Side-chain changes in a nanobody designed against an MPN domain-containing protein

The target, an MPN domain-containing protein from Euryarchaeota or one domain of it, had the sequence: MFTSSLVFSRMAVHGISRDLLAMLFELGREHHPNEFVAVLRERDGIIRDLDLVPGTIVREESASFRIDMLPLDIHQAGSAHSHPNGVLSPSSADLRFFPTVGRYHIIVGYPYRERDWRCYRADGSPTHLEVVE

The starting binder, a 122-residue nanobody, had the sequence: EVQLVESGGGVVQPGRSLRLSCAASGFKIRFFRTHWVRQAPGKGLEWIGNINFSGGTNYNPSLKSLVTISRDDSTNTLYLQMNSLRAEDTAIYYCARSIYTGGNIPERKIYWGKGTLVTVSS

Predicted structure:
Amino acid sequence: MFTSSLVFSRMAVHGISRDLLAMLFELGREHHPNEFVAVLRERDGIIRDLDLVPGTIVREESASFRIDMLPLDIHQAGSAHSHPNGVLSPSSADLRFFPTVGRYHIIVGYPYRERDWRCYRADGSPTHLEVVE
Amino acid sequence: EVQLVESGGGVVQPGRSLRLSCAASGFKIRFFRTHWVRQAPGKGLEWIGNINFSGGTNYNPSLKSLVTISRDDSTNTLYLQMNSLRAEDTAIYYCARSIYTGGNIPERKIYWGKGTLVTVSS
């Protein structure tokens, strides 16, 4: 049995996979001029996975139930979202949101190129992630 | 309109293999984590596994050796390959999108297909 958990990562996150970073840029472009929001997930200090937060209500036709969806060693690391205006720093609304999701937060911005991203801690202080394979 | 339609179920002999399909419409399956879940008669729902944007998979440990999840982004279709089927594998099989059961992000929703029945019987 796998459990989905609100446990924030306790290990320092030091890296992000190239594939995940590329997906964040693709999501930015796909949603432009609207923002996307995603939950980031890490294993062993590397952010390698995400869950896109739907922008609209999805009609639910089947029974509701709780189900554990991820291995225990995959942890919620924080969030990612896009800024269609290209500003890579967090807004005051972002800073209110960040602590509710985790410790690491990525902003990607228009035009969503290789250098159009920054990572922040929940208090808005910048932090570095190594891009890994 | 977001839809998930499972197919490929039916009656199959024990020991055989079966591949189920889940055709998605109204969204790009590549962007969302998708799952397979099953429900045997008289039992609760059992999570089978999922697949993320990069093709990475996670499986229920009790089923890991028997199933493989894959996805074809060009046809917007999710697959479940099942091998060495037994009577215990008789169930309705469902695919589901974007199941998120933790964190503090509000307004999460889960969408299910109608399911496809697999009966493993001599």
């Amino acid at each position: 049995m796998f459990t989905s958990s609100l446990v924030f990562s306790r290990m320092a996150v030091h890296g992000i996979s190239r594939d995940l970073l590329a997906m964040l840029f693709e999501l930015g472009r796909e949603h432009h001029p609207n923002e996307f929001v995603a939950v980031l997930r890490e294993r062993d200090g590397i952010i390698r996975d995400l869950d896109l937060v739907p922008g609209t209500i999805v009609r639910e036709e089947s029974a509701s139930f709780r189900i554990d969806m991820l291995p225990l060693d995959i942890h919620q690391a924080g969030s990612a979202h896009s800024h269609p205006n290209g500003v890579l720093s967090p807004s005051s609304a972002d800073l209110r949101f960040f602590p509710t999701v985790g410790r690491y937060h990525i902003i990607v911005g228009y035009p969503y190129r290789e250098r159009d991203w920054r990572c922040y801690r929940a208090d808005g202080s910048p932090t570095h992630l190594e891009v890994v394979e | 309109e977001v839809q998930l339609v499972e197919s490929g179920g039916g009656v199959v002999q024990p020991g055989r293999s079966l591949r189920l399909s889940c055709a998605a419409s109204g969204f790009k399956i590549r962007f969302f984590r998708t799952h397979w879940v099953r429900q045997a008669p008289g039992k609760g729902l059992e999570w089978i596994g999922n697949i993320n944007f990069s093709g990475g998979t996670n499986y229920n440990p009790s089923l890991k050796s028997l199933v493989t999840i894959s996805r074809d982004d060009s046809t917007n279709t999710l697959y479940l390959q099942m091998n060495s089927l037994r009577a215990e594998d008789t169930a309705i099989y469902y695919c589901a999108r974007s199941i998120y059961t933790g964190g503090n992000i509000p307004e999460r929703k889960i969408y299910w297909g109608k399911g496809t029945l697999v009966t493993v019987s001599s």

Residues are numbered sequentially along each chain, without an antibody scheme, and every change was made in the binder. All structures and outcomes described here are predictions from a structural model and have not been verified by experiment.

The site comprised a target helix bearing M23, E26, L27 and E30, strands bearing V39, R41, D49, D51 and L52, and a loop bearing the hydrophobic F65, I67 and M69. Initially, the binder's CDR1 and CDR2 loops met the helix and strands, CDR3 reached target V39 and other nearby surfaces, and framework residues L45, W47 and W112 lay against the hydrophobic loop. Each mutant was made from, and compared with, the best design so far, called the incumbent.

The mutant carrying F31→L and I99→V was predicted to bind far less avidly than the starting design. In CDR1, F31 had rested against target M23, E26, L27 and E30, whereas I99 in CDR3 had no steady partner. The mutant could not be placed reliably. Leucine may have covered the helix less well than the aromatic ring, although neither change was tested alone.

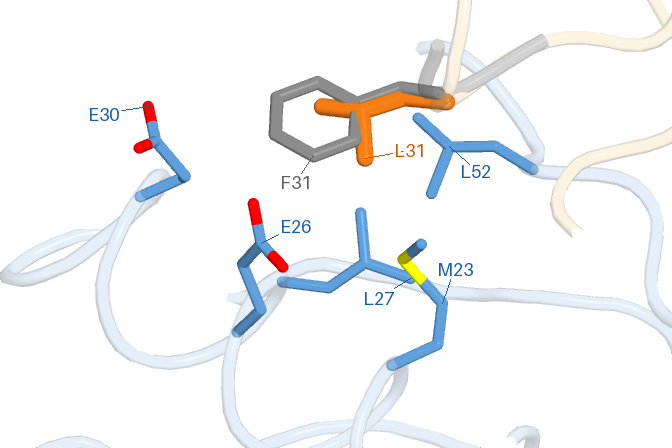
F31→L is shown near target M23, E26, L27 and E30, with the old side chain gray, the new one orange and target residues blue. Each close-up shows one of several predicted models, with close polar atoms joined by dashes; a bond that most other predictions lack is treated as absent in the text.

After R108→G and I110→D, both in CDR3, the predicted affinity was higher, and this mutant became the incumbent. Neither original residue had a steady contact, nor did G108, and D110 only grazed target V58 and S62. The binder shifted, however: its Y100 gained a backbone-to-backbone hydrogen bond with target L52 and contact with Q76, while its H35 and N50 left target M69. The benefit may thus have come indirectly, through a repositioned CDR3.

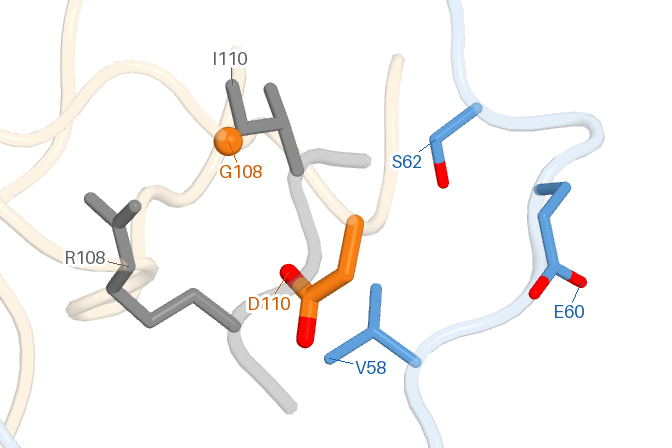
R108→G and I110→D are shown with target V58, E60 and S62.

With R33→E and D110→T, modelled binding came out far weaker than for the incumbent. R33 in CDR1 had formed salt bridges with target D49 and D51, while binder D110 was peripheral. No dependable pose emerged. Repulsion between the new glutamate and those target aspartates was a plausible cause, though D110→T may have contributed.

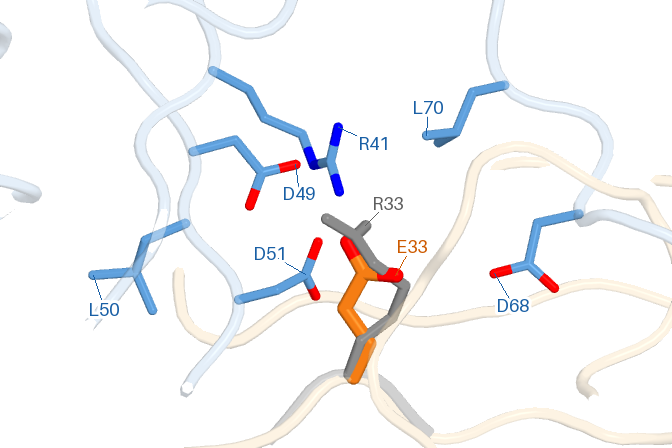
R33→E is laid onto the earlier pose beside target R41, D49 and D51.

When Y100→W was introduced, the computed verdict was essentially no change, and tyrosine stayed. Tryptophan preserved the contacts with target V39 and V53, the backbone pairing with L52 and a hydrogen bond to Q76, and also reached V101. Either aromatic hydrogen-bond donor apparently suited this surface.

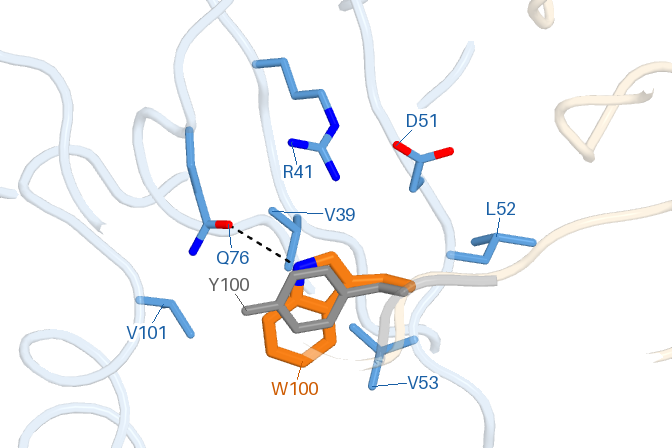
Y100→W is shown among target V39, L52, V53, Q76 and V101.

In the model, Y100→G with P106→L seemed to hurt binding severely. Glycine removed the ring that had lain against target V39, V53 and Q76, and leucine replaced a CDR3 proline that only brushed the target but may have shaped the loop. Either loss could explain why no convincing pose was found.

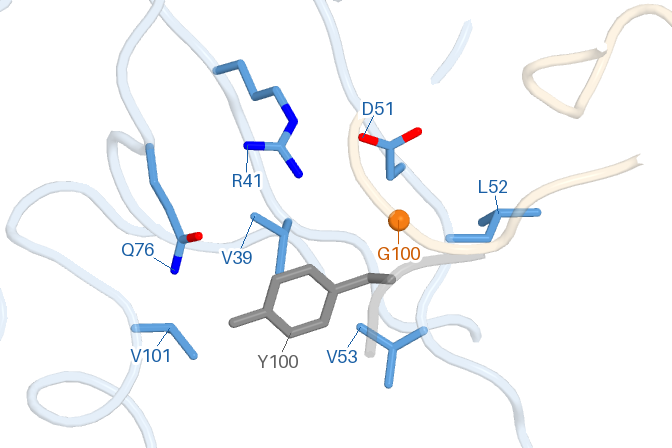
Y100→G is laid onto the earlier pose near target V39, V53 and Q76.

Put simply, R30→L with I105→V was expected to leave the binder sticking much as before, and neither was retained. Position 30 in CDR1 traded a salt bridge with target E26 for nonpolar contact with M23, while position 105 in CDR3 lost its contact with target I67. The old contacts were either dispensable or offset by the new one.

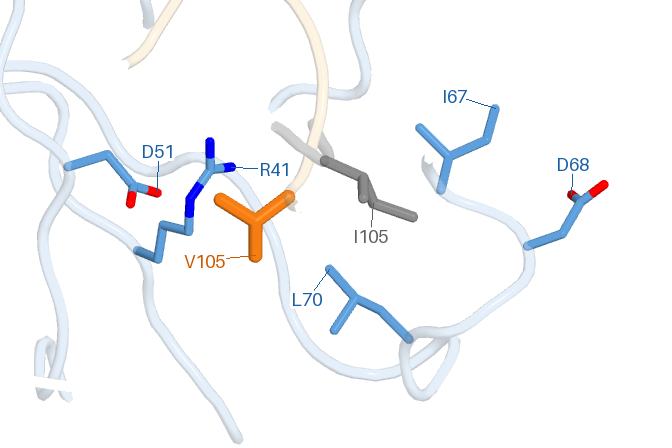
I105→V is shown with target I67, D68 and L70.

The mutant combining F53→V and E107→D was predicted to bind more avidly and became the incumbent. In CDR2, valine gave up target D19 and L20, kept M23 and L50, and hydrogen-bonded through its backbone to D49. Binder S54 also gained hydrogen bonds to target D49, as binder R33 and N52 lost their links to it. In CDR3, E107 had skimmed target F65 and I67, whereas D107 sat near the like-charged target D51. The smaller valine may have let CDR2 settle against the strand, but the changes were not separated.

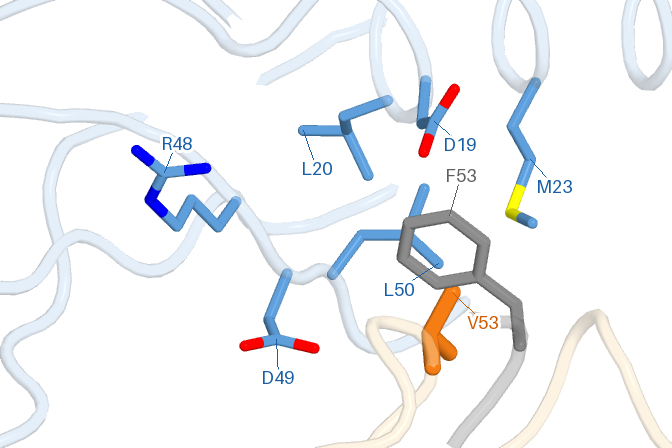
F53→V is shown with target D19, L20, M23, D49 and L50.

After S54→L in CDR2, the computed affinity was about the same, and serine was kept. Leucine gained target D19 and L20 but lost serine's hydrogen bonds to D49. Binder V53 also lost its bond to that aspartate, while binder R33 regained its salt bridge there. Gains and losses appeared to cancel.

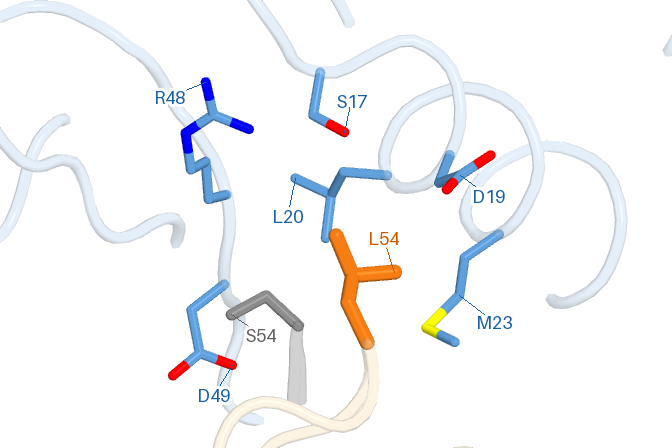
S54→L is shown near target D19, L20, R48 and D49.

With S54→L and T101→Y together, predicted binding came out weaker. Leucine again exchanged target D49 for D19 and L20, and this time the pose shifted. In CDR3, T101 had lightly touched target R66, whereas tyrosine found no steady partner. Since S54→L alone was neutral, the bulky tyrosine was the likelier cause, at least in this combination.

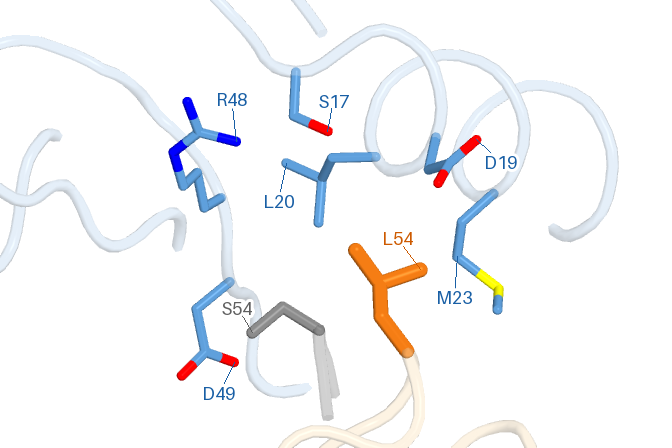
S54→L is shown in this double mutant with target D19, L20, R48 and D49.

When N58→D was introduced into CDR2, the modelled verdict was no appreciable change, and asparagine remained. The aspartate firmed up a marginal contact with target P71 and formed a salt bridge with R43. Binder V53, however, lost its hold on target M23 and D49, which may have offset the gain.

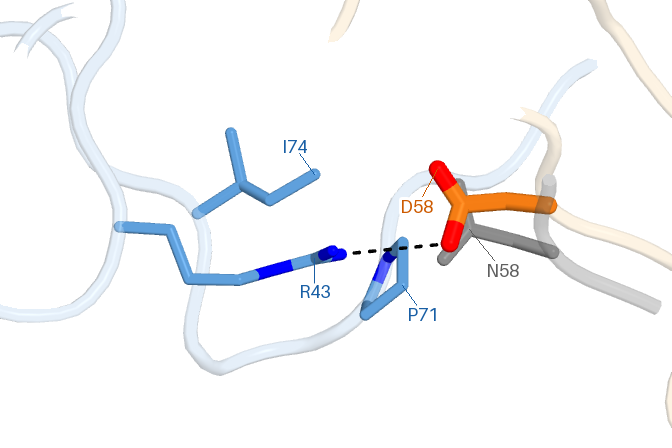
N58→D is shown with target R43, P71 and I74.

Pairing N58→D with Y100→F seemed, in the prediction, to hurt binding. D58 behaved as it had alone, which implicated phenylalanine, yet the ring still met target V39 and V53 and the backbone still paired with L52. The missing hydroxyl may have mattered, as tyrosine and tryptophan could both hydrogen-bond to target Q76. That bond was absent from this incumbent, however, so the explanation remained tentative.

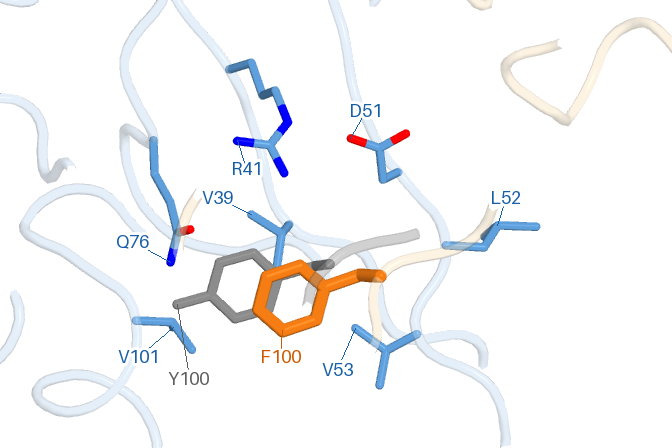
Y100→F is shown among target V39, L52, V53 and Q76.

Put simply, K109→L was predicted to make the binder stick more tightly, and this mutant became the incumbent. The CDR3 lysine had lain against target I67, whereas leucine met target M69 in a shifted pose. An uncharged, nonpolar side chain probably suited this hydrophobic loop better, since it carried no charge to strip of water.

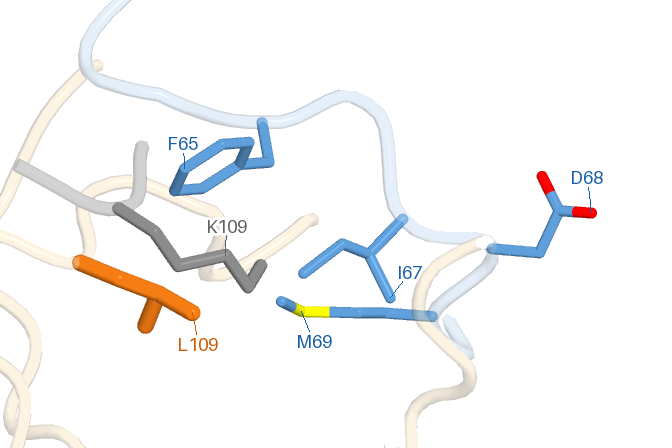
K109→L is shown beside target F65, I67, D68 and M69.

The mutant bearing I99→D and N104→Y was expected to bind far less avidly than the incumbent. Binder I99 had contacted target P54, and N104 had hydrogen-bonded to target R41 and paired backbones with L72. In the shifted pose, D99 formed a salt bridge with target R66 and Y104 lay along target M69, L70 and P71, but framework L45 and W47 lost contacts with the hydrophobic loop. The new CDR3 interactions apparently could not repay these losses.

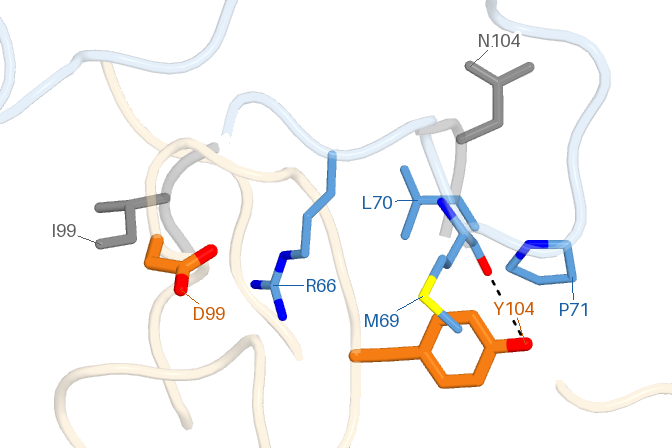
I99→D and N104→Y are shown near target R66, M69, L70 and P71, with the old binder laid onto the new pose.

After R33→W and D107→T, the predicted affinity was much lower. The pose shifted, and tryptophan hydrogen-bonded to target D49 and the L50 backbone but could not reproduce arginine's salt bridge with D51. Binder position 107 moved from target M69 to I67. Losing the positive charge beside the acidic strand was a plausible cause, though not an isolated one.

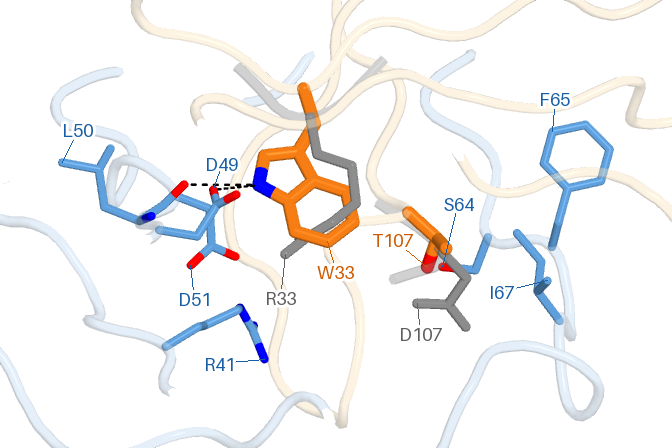
R33→W and D107→T are shown with target D49, L50, D51 and I67.

With R33→Y and V53→Y, computed binding came out far weaker. The binder adopted a different pose, with Y33 against target L52 and P54, and Y53 against target M23, L50 and L52. The salt bridge to target D51 and the backbone bond from binder position 53 to target D49 were gone, suggesting that the two rings did not support the earlier alignment.

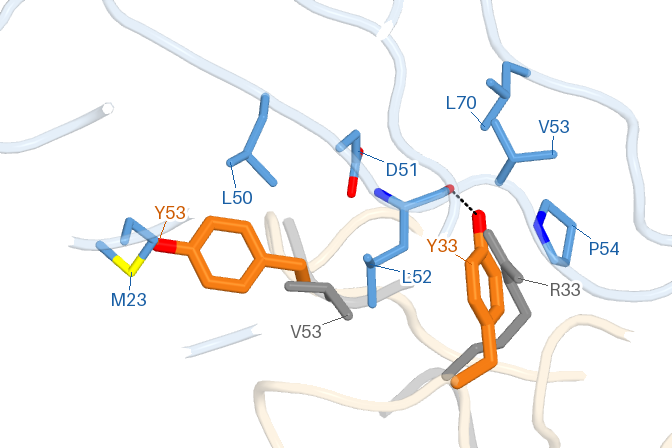
R33→Y and V53→Y are shown near target M23, D51, L52 and P54, with the old binder laid onto the new pose.

When R33→Q and N104→H were introduced, the predicted verdict was severe impairment. Again the pose differed: glutamine lay against target L52 and P54 instead of bridging to D51, and histidine left target R41 and L72 for A93, D94 and F97. Removing both polar anchors probably cost the binder its orientation.

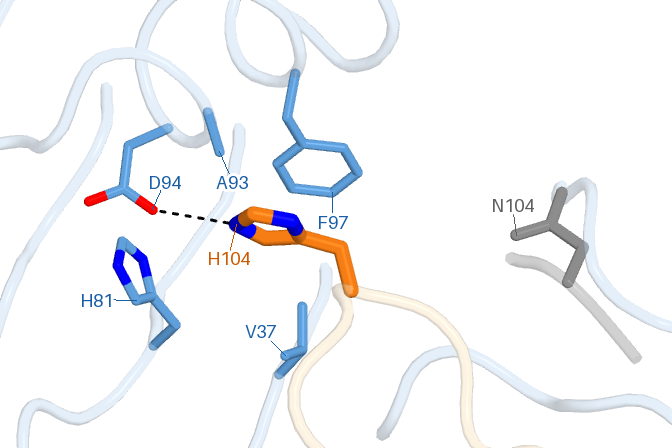
N104→H is shown near target A93, D94 and F97, with the old binder laid onto the new pose.

On its own, D110→F seemed to hurt modelled binding badly. The aspartate had no steady target contact, whereas phenylalanine reached target F65 and I67. As the pose shifted, framework L45 lost target F65 and framework W47 lost target I67, so the ring may have competed for a surface the binder already used.

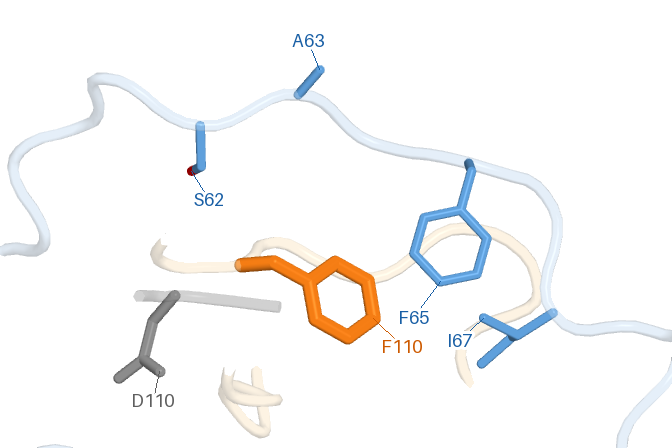
D110→F is shown with target S62, A63, F65 and I67.

Put simply, Y100→D was predicted to make the binder stick less tightly. Aspartate kept the backbone pairing with target L52 and contact with V39, and gained a salt bridge with R41. It lost target V53 and Q76, however, and sat near the like-charged D51, which probably outweighed that gain.

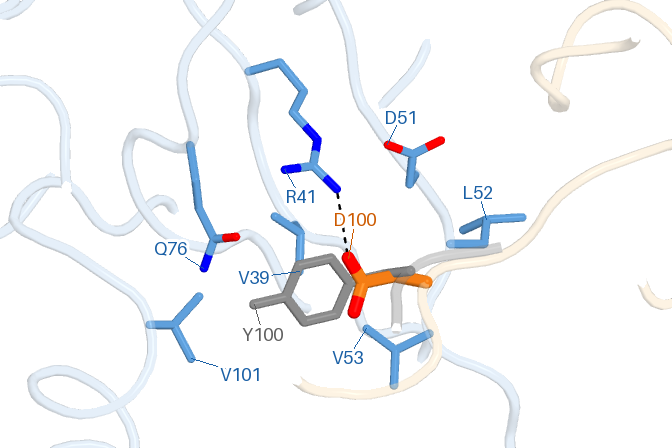
Y100→D is shown among target V39, R41, D51, V53 and Q76.

The best design overall was the K109→L mutant, which also carried F53→V, E107→D, R108→G and I110→D. It was predicted to bind far better than the starting design, with a confidently modelled interface.

Its sequence was: EVQLVESGGGVVQPGRSLRLSCAASGFKIRFFRTHWVRQAPGKGLEWIGNINVSGGTNYNPSLKSLVTISRDDSTNTLYLQMNSLRAEDTAIYYCARSIYTGGNIPDGLDYWGKGTLVTVSS

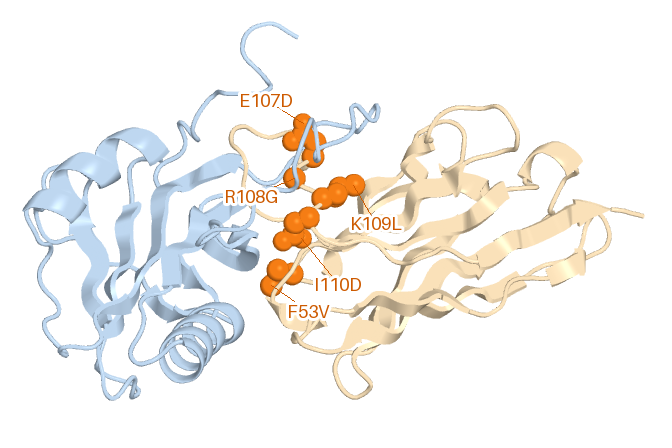
The whole final complex is shown with the target pale blue, the binder pale orange and the side chains that differ from the start as orange spheres.

Taken together, the predictions favored a binder that matched each part of the site. The target helix was met by aromatic F31, with K28 and the apparently replaceable R30 pairing with its glutamates. Along the strands, they favored positive R33 opposite target D51, compact binder V53 and S54 bonded to target D49, and an aromatic hydrogen-bond donor at position 100, its backbone paired with target L52. Binder N104 supplied polar links to target R41 and L72. The hydrophobic loop suited nonpolar partners, namely framework L45, W47 and W112, and L109 in CDR3.

The predictions argued against phenylalanine at binder position 110, phenylalanine or aspartate at 100, and probably tyrosine at 101. Every mutant that replaced F31, R33 or N104 also fared far worse, although each carried a second change. New salt bridges or hydrophobic contacts did not reliably raise predicted affinity, and they accompanied large losses when the framework gave up contacts with the target loop.